Mutating a minibinder against the acetylase RimI

The target is ribosomal protein S18 acetylase RimI, from Pseudomonadota: MFRCRSTNQPVTPALAMMEIQIATSEDCRAIAELHVQVWQYAYRDILPEQYLASLSVTEREAMWRRVVEGQTAQLLVARIAGGVVGFVAFGTSRDEDASTDRAEIWAIYVNVTFWSMGVGRHLWLQAQQRILAEEYKSVSLWVLAENERALRFYERAGFVVEPQSRKSFELGGTTVEELRYSRGVG

The starting binder: MDAAAAARISEELAARLWALLETAFRRLVRLRRRAERRGRRRRSRRRRRRLRELRALVRRLFRRLFYGDSPMNVREAIEELEELLRELR

Predicted complex (target, then binder):
Amino acid sequence: MFRCRSTNQPVTPALAMMEIQIATSEDCRAIAELHVQVWQYAYRDILPEQYLASLSVTEREAMWRRVVEGQTAQLLVARIAGGVVGFVAFGTSRDEDASTDRAEIWAIYVNVTFWSMGVGRHLWLQAQQRILAEEYKSVSLWVLAENERALRFYERAGFVVEPQSRKSFELGGTTVEELRYSRGVG
Amino acid sequence: MDAAAAARISEELAARLWALLETAFRRLVRLRRRAERRGRRRRSRRRRRRLRELRALVRRLFRRLFYGDSPMNVREAIEELEELLRELR
């Protein structure tokens, strides 16, 4: 029985039935729907409402389909009772300054109704196992500085902010900041 | 041209952009791995500049495709990727 969220609480029956599998093109619609829904909820106080309302499931589905078919990243899905409840995308770092032995978490999202049940932790642990098996020495990710829930999740997973990594860019007509977090693997 | 035909053309351009982006990314990964295995190789100043430009463009395009923000001139992005890939063949 898996333990969730750095606690000794037992795993719920629904989590015990969770399967984590390599995504196929057939999963990309469900992944896209989850991606949009999570963004609309998680960023509702960070990003403009009209930008979030404009997010397109169809465009996200096309993007994830190309990732899967082109194998530009690995994509895992978490399923409970056949339904996709979360996903993680990871691969070789896309950053200009990365060595070949640095991986990157491109995205990790969990259906909001399954938050705080360990789905994200299990997705991360499965990604970590594959990253280690592919002989990466470190892994990094970018996270919006104002996304406190994500920051706490990554910190509990052992990620540490890289000093001076802060980058600003425009998103939906507002200026946002990202921070790079990283950790060793292995 | 009806709406269905216009949508198909836009989708085809997006698919072409993505294919070029994947090609560029794979090229950059291979070049990075080769440099690390062989040690430093002399390259012209122009080639080093073009590599930096390709890396920056690739990272920028991944970000914009991921966030889906701001209209991107897909045709201009395709042209820029094609030129950089040609010069770095």

All structures and binding effects here are computed predictions, not measurements.

Step 1. Is there a predicted binding penalty from E36S/R55N/F62Y/F66I?

Result: Yes, a penalty. On binder helix 2, Ser36 loses the hydrogen bonds Glu36 makes to target Thr100. On helix 3, Asn55 and Tyr62 keep their predecessors' partners, while Ile66 gives up Phe66's packing against target His35, Trp39, Ala107 and Tyr109, instead touching Trp106 and hydrogen-bonding through its backbone. No single mutation can be blamed, and the starting design remains the parent.

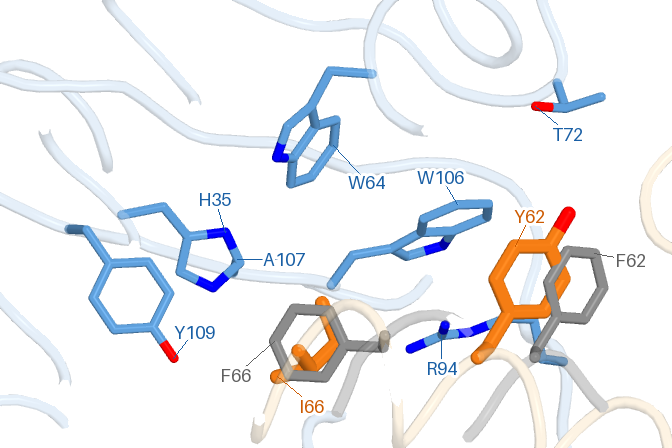
F66I and F62Y near target His35, Arg94 and Trp106, with old side chains gray, new ones orange and target residues blue. Each close-up shows one of several predicted models, with close polar atoms joined by dashes; the description keeps to bonds found in a majority of the models.

Step 2. Briefly, what does R38A do to predicted binding?

Result: It impairs it. Neither arginine nor alanine at this helix 2 position holds a steady target contact, so the contacts do not explain the loss.

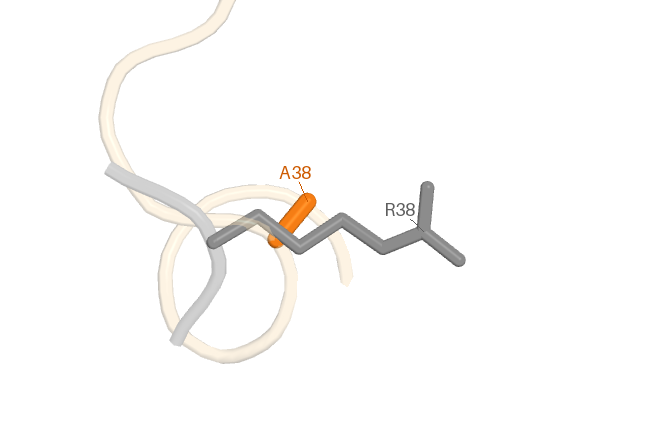
R38A, with no target residue close enough to draw.

Step 3. In short, what is the expected effect of F62M?

Result: It is expected to diminish binding. Phe62, on binder helix 3, rests against target Arg94 and Trp106; with methionine, the binder cannot be placed reliably. A flat ring probably suits these neighbors better than a flexible chain.

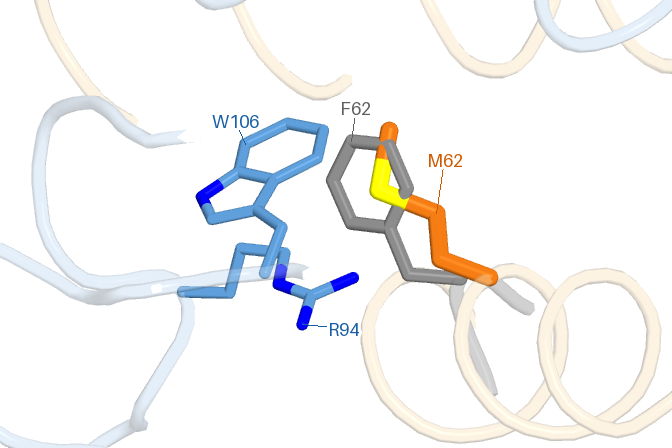
F62M beside target Arg94 and Trp106.

Step 4. How does R32Y/E36T/A56V/F66I change modelled binding?

Result: It erodes it severely, leaving no trustworthy binding geometry. In the parent, binder Arg32 and Glu36 hydrogen-bond to the target loop spanning Ser93 to Thr100, and Ala56's backbone bonds to Glu96 of that loop. Disturbing this region along with binder Phe66 may be too much at once.

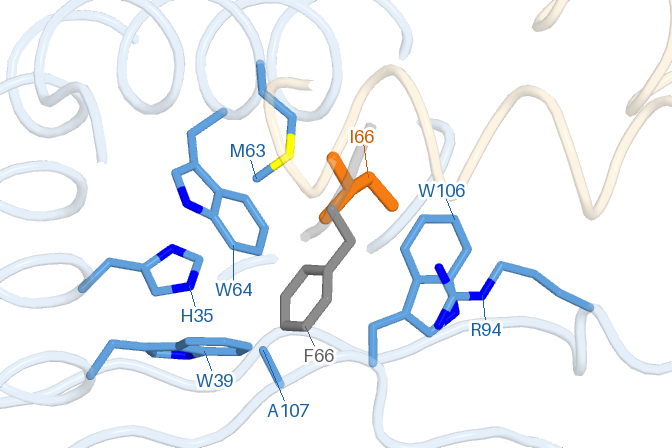
F66I laid onto the parent's pose, near target His35, Trp39 and Trp106.

Step 5. Is predicted binding worse or better with A14G/F25H/Y67F/D69P?

Result: Far worse, with no dependable placement. Binder Ala14 has no steady contact, but Phe25 lies against target Arg94 and Trp106, Tyr67 hydrogen-bonds to target Glu178, and Asp69, in a binder loop, bonds to target Gly172's backbone. Phenylalanine lacks tyrosine's hydroxyl and proline constrains the loop; either could contribute.

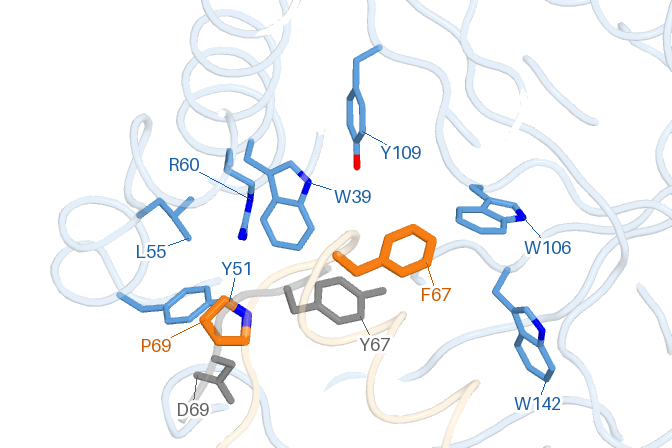
Y67F and D69P near target Trp39, Tyr51 and Arg60.

Step 6. Does E22K/F62L/F66L/D69L carry a predicted binding penalty?

Result: Yes, a large one, and the complex is too uncertain to read. The mutations reverse the binder's charge beside target Thr72, remove two interface rings and replace the hydrogen-bonding Asp69. Losing the Phe62 ring is a plausible contributor, given step 3.

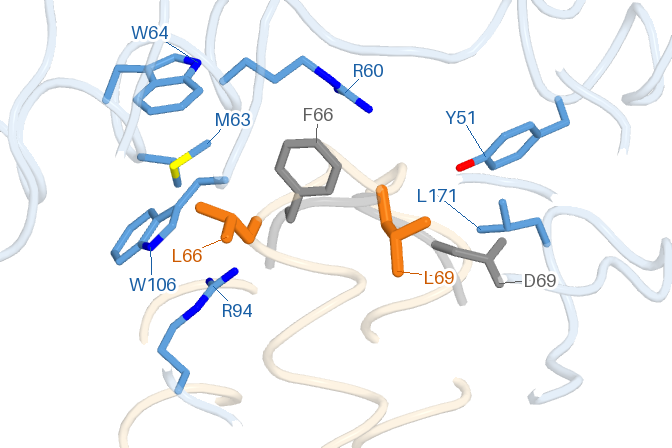
F66L and D69L near target Tyr51, Arg60 and Leu171.

Step 7. Briefly, how does F66Q affect predicted binding?

Result: It improves it. Binder Phe66 sits against target His35, Trp39, Ala107 and Tyr109. Gln66 gives up that packing, hydrogen-bonding instead to the backbone of target Trp142 and, through its own backbone, to Trp39. Binder Arg64 gains a backbone bond to target Arg60, while Arg59 loses its salt bridge to target Glu104. The site seems to welcome a polar amide, although the isoleucine and leucine variants were never tested alone. This becomes the parent.

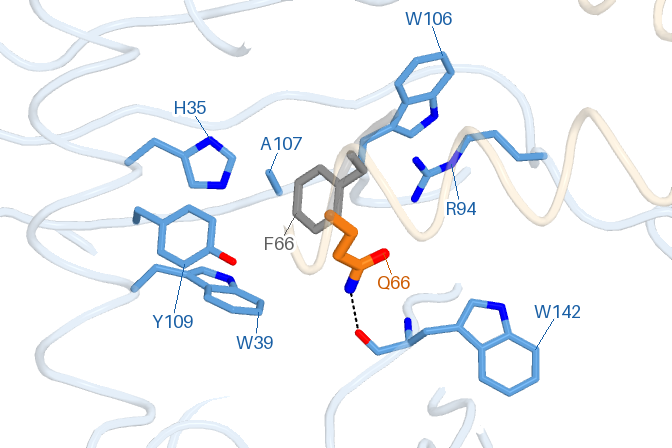
F66Q among target His35, Trp39, Tyr109 and Trp142.

Step 8. What effect on binding is expected from F25Y/R32I/R63Q/R64N?

Result: Binding is expected to diminish sharply, and no reliable complex emerges. In the parent, binder Arg32 hydrogen-bonds to target Thr92 and the following loop, while Arg63 and Arg64 form salt bridges with target Glu178 and Glu59. These arginines all go, and binder Phe25 gains a hydroxyl in its niche by target Trp106. The effects cannot be separated.

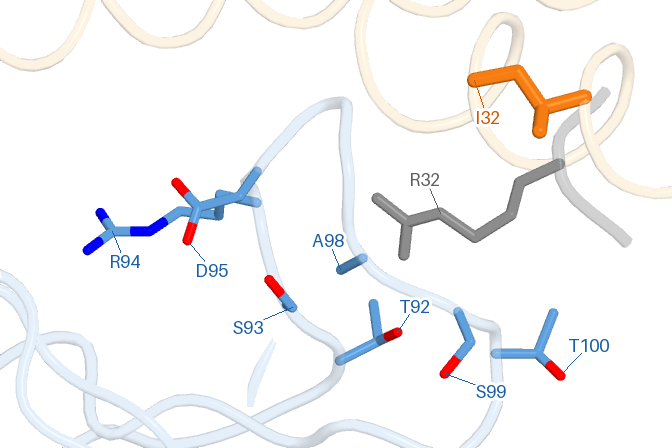
R32I laid onto the parent's pose, beside target Thr92 through Thr100.

Step 9. How does A19G/E22L/R32M/R63V change modelled binding?

Result: It boosts it, and the binder shifts position. On helix 2, Glu22's salt bridge to target Arg66 gives way to Leu22 nestling against target Arg66, Val67, Thr72 and Trp106. Gly19, like the alanine, only grazes target Arg66. Met32 drops the arginine's hydrogen bonds, and Val63 loses contact with target Phe169 and Glu178. Binder Trp18 gains a hydrogen bond to target Glu59. The broader nonpolar contact at position 22 may outweigh the losses, but no variant isolates it. All four mutations enter the parent.

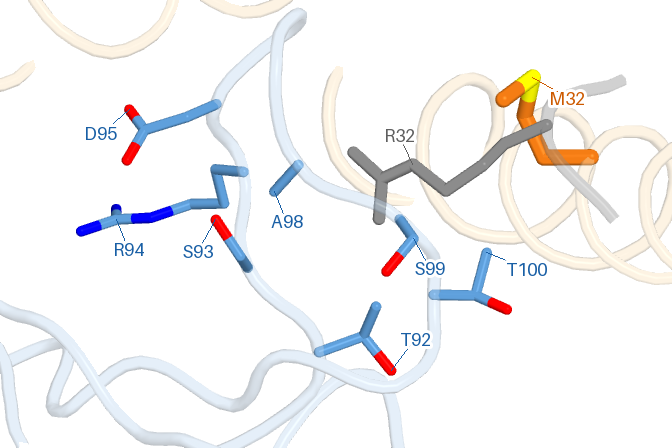
R32M beside target Thr92 through Thr100.

Step 10. With A4E, is predicted binding worse or better?

Result: Neither; about the same. This binder helix 1 position has no steady target contact with either side chain, so the added charge probably meets only solvent. The parent stays.

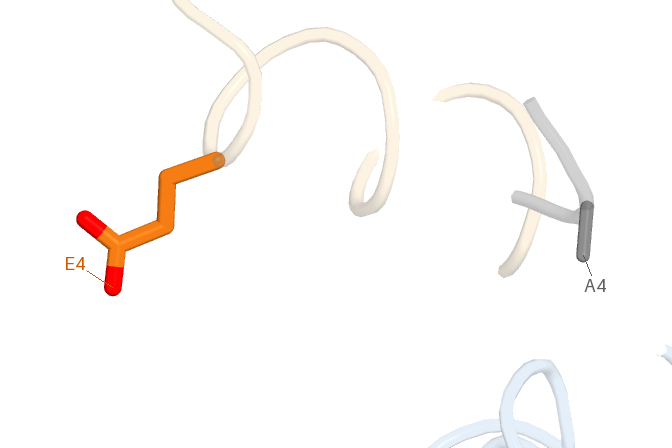
A4E, with the old binder laid onto the new pose and no target residue close enough to draw.

Step 11. Any predicted binding penalty from S10K?

Result: None to speak of, and no bonus either. Ser10, in a binder loop, makes no lasting contact. Lysine merely brushes target Glu59, forming no salt bridge despite the opposite charge. It is not kept.

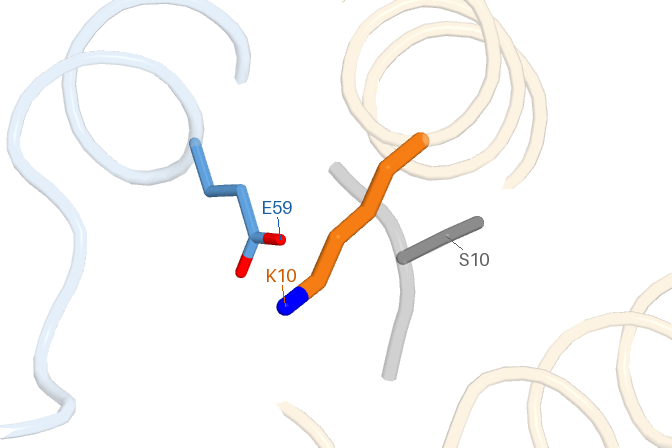
S10K near target Glu59.

Step 12. Briefly, what does Y67R do to predicted binding?

Result: Essentially nothing. At the end of binder helix 3, arginine loses Tyr67's contact with target Trp39 but still lies against Phe169 and Leu171 and keeps the backbone bond to Tyr51. A salt bridge replaces the hydrogen bond to target Glu178. A long side chain with a hydrogen-bond donor at its tip apparently serves either way. The parent keeps tyrosine.

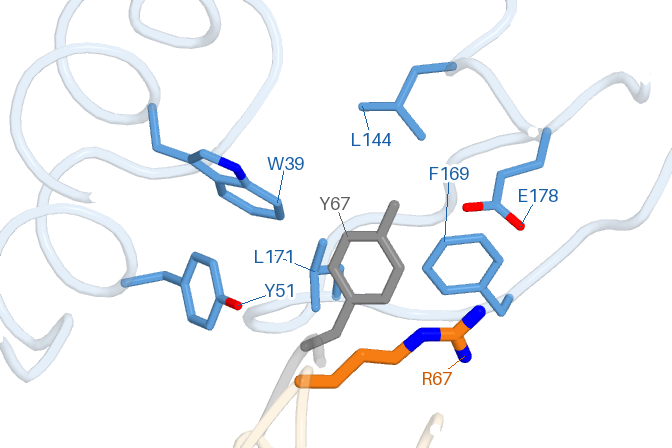
Y67R among target Trp39, Phe169, Leu171 and Glu178.

Step 13. What is the expected effect of E11M on binding?

Result: It is expected to have no appreciable effect. Both side chains, early in binder helix 2, lean on target Thr58, suggesting this contact needs no charge. The parent is unchanged.

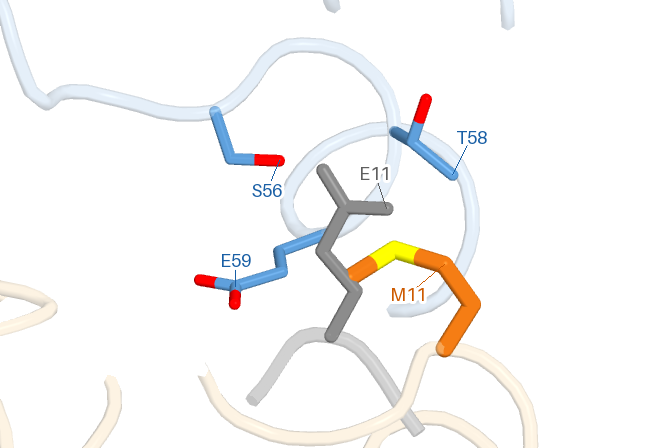
E11M near target Ser56, Thr58 and Glu59.

Step 14. How does A5N change modelled binding?

Result: It leaves it much as it is. Neither alanine nor asparagine at this binder helix 1 position engages the target steadily, and the mutation is dropped.

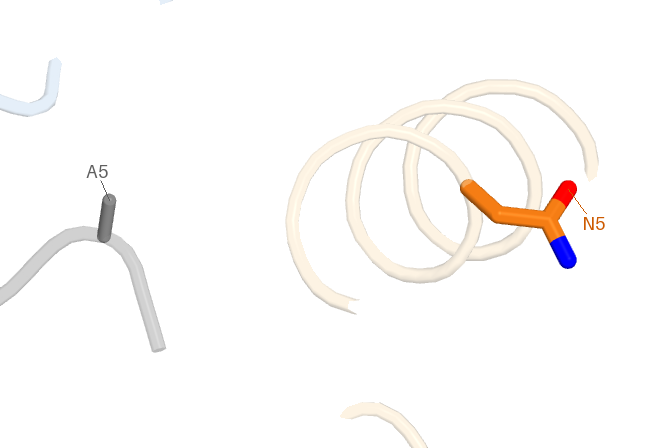
A5N, with the old binder laid onto the new pose and no target residue close enough to draw.

Step 15. Is predicted binding worse or better with L65D?

Result: Far worse; the binder no longer has a credible placement. Leu65 only skims target Arg60, so lost contacts explain little. Aspartate favors helices poorly and is costly to bury, so it may unsettle binder helix 3.

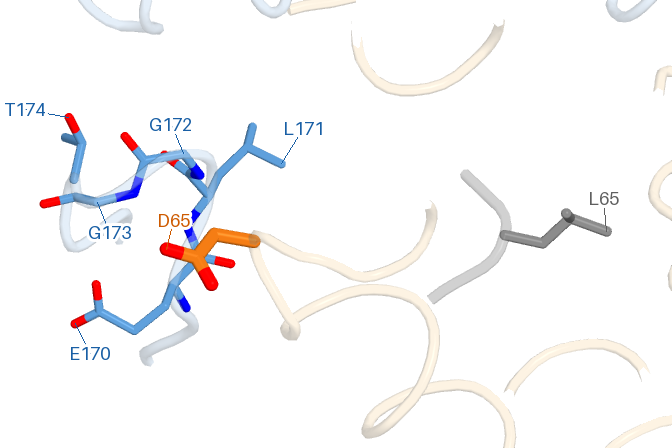
L65D laid onto the parent's pose, near target Glu170 through Thr174.

Step 16. Is a binding penalty predicted for A5E/R16E/R26Q/Y67R?

Result: Yes, a penalty. Binder Glu5 stays clear of the target, Glu16 just reaches target Arg66, and Gln26 preserves the arginine's contacts with target Gly70 and Thr72. Binder Arg67 touches target Phe169 and Leu171 but lacks the bonds to Tyr51 and Glu178 seen in step 12. Since Y67R alone is neutral, the other mutations or the combination probably matter.

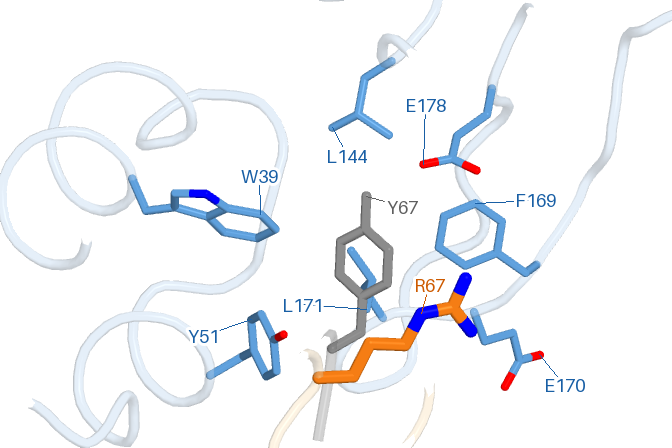
Y67R near target Tyr51, Phe169, Leu171 and Glu178.

The best design is the step 9 parent, carrying A19G/E22L/R32M/R63V/F66Q. Its interface is confidently modelled, and its predicted binding is far better than the starting design's: MDAAAAARISEELAARLWGLLLTAFRRLVRLMRRAERRGRRRRSRRRRRRLRELRALVRRLFVRLQYGDSPMNVREAIEELEELLRELR

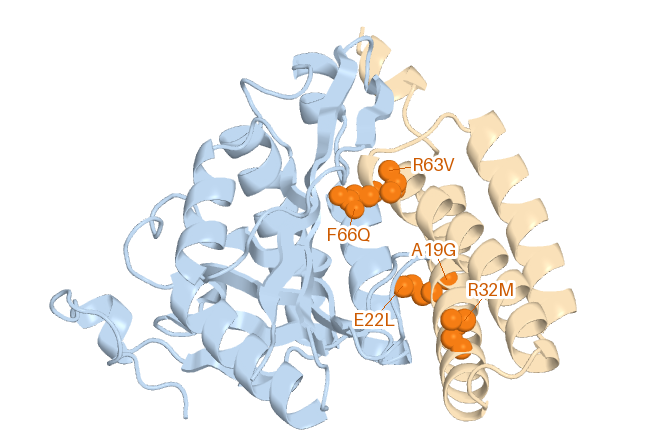
The final complex, target pale blue and binder pale orange, with side chains that differ from the start as orange spheres.

The predictions favor a nonpolar core of binder Trp18, Leu22, Phe25 and Phe62, covering the target's Met63 to Val67 stretch, Thr72, Arg94 and Trp106. Among these, the ring at position 62 has the most direct support. Around that core, the favored design has polar contacts from binder Arg26 to target Gly70, and from binder Glu36, Arg55 and Arg59 to the target loop spanning Ser93 to Thr100.

At binder position 66 the predictions prefer glutamine to phenylalanine, though in the final pose its steady contact is a backbone bond to target Arg60. Position 67 accepts tyrosine or arginine, lying against target Phe169 and Leu171 and reaching Glu178. The mutations tried singly at binder positions 4, 5, 10 and 11 make little difference. The predictions argue against methionine at 62, aspartate at 65 and alanine at 38; the last two show that a residue with little or no target contact can still matter.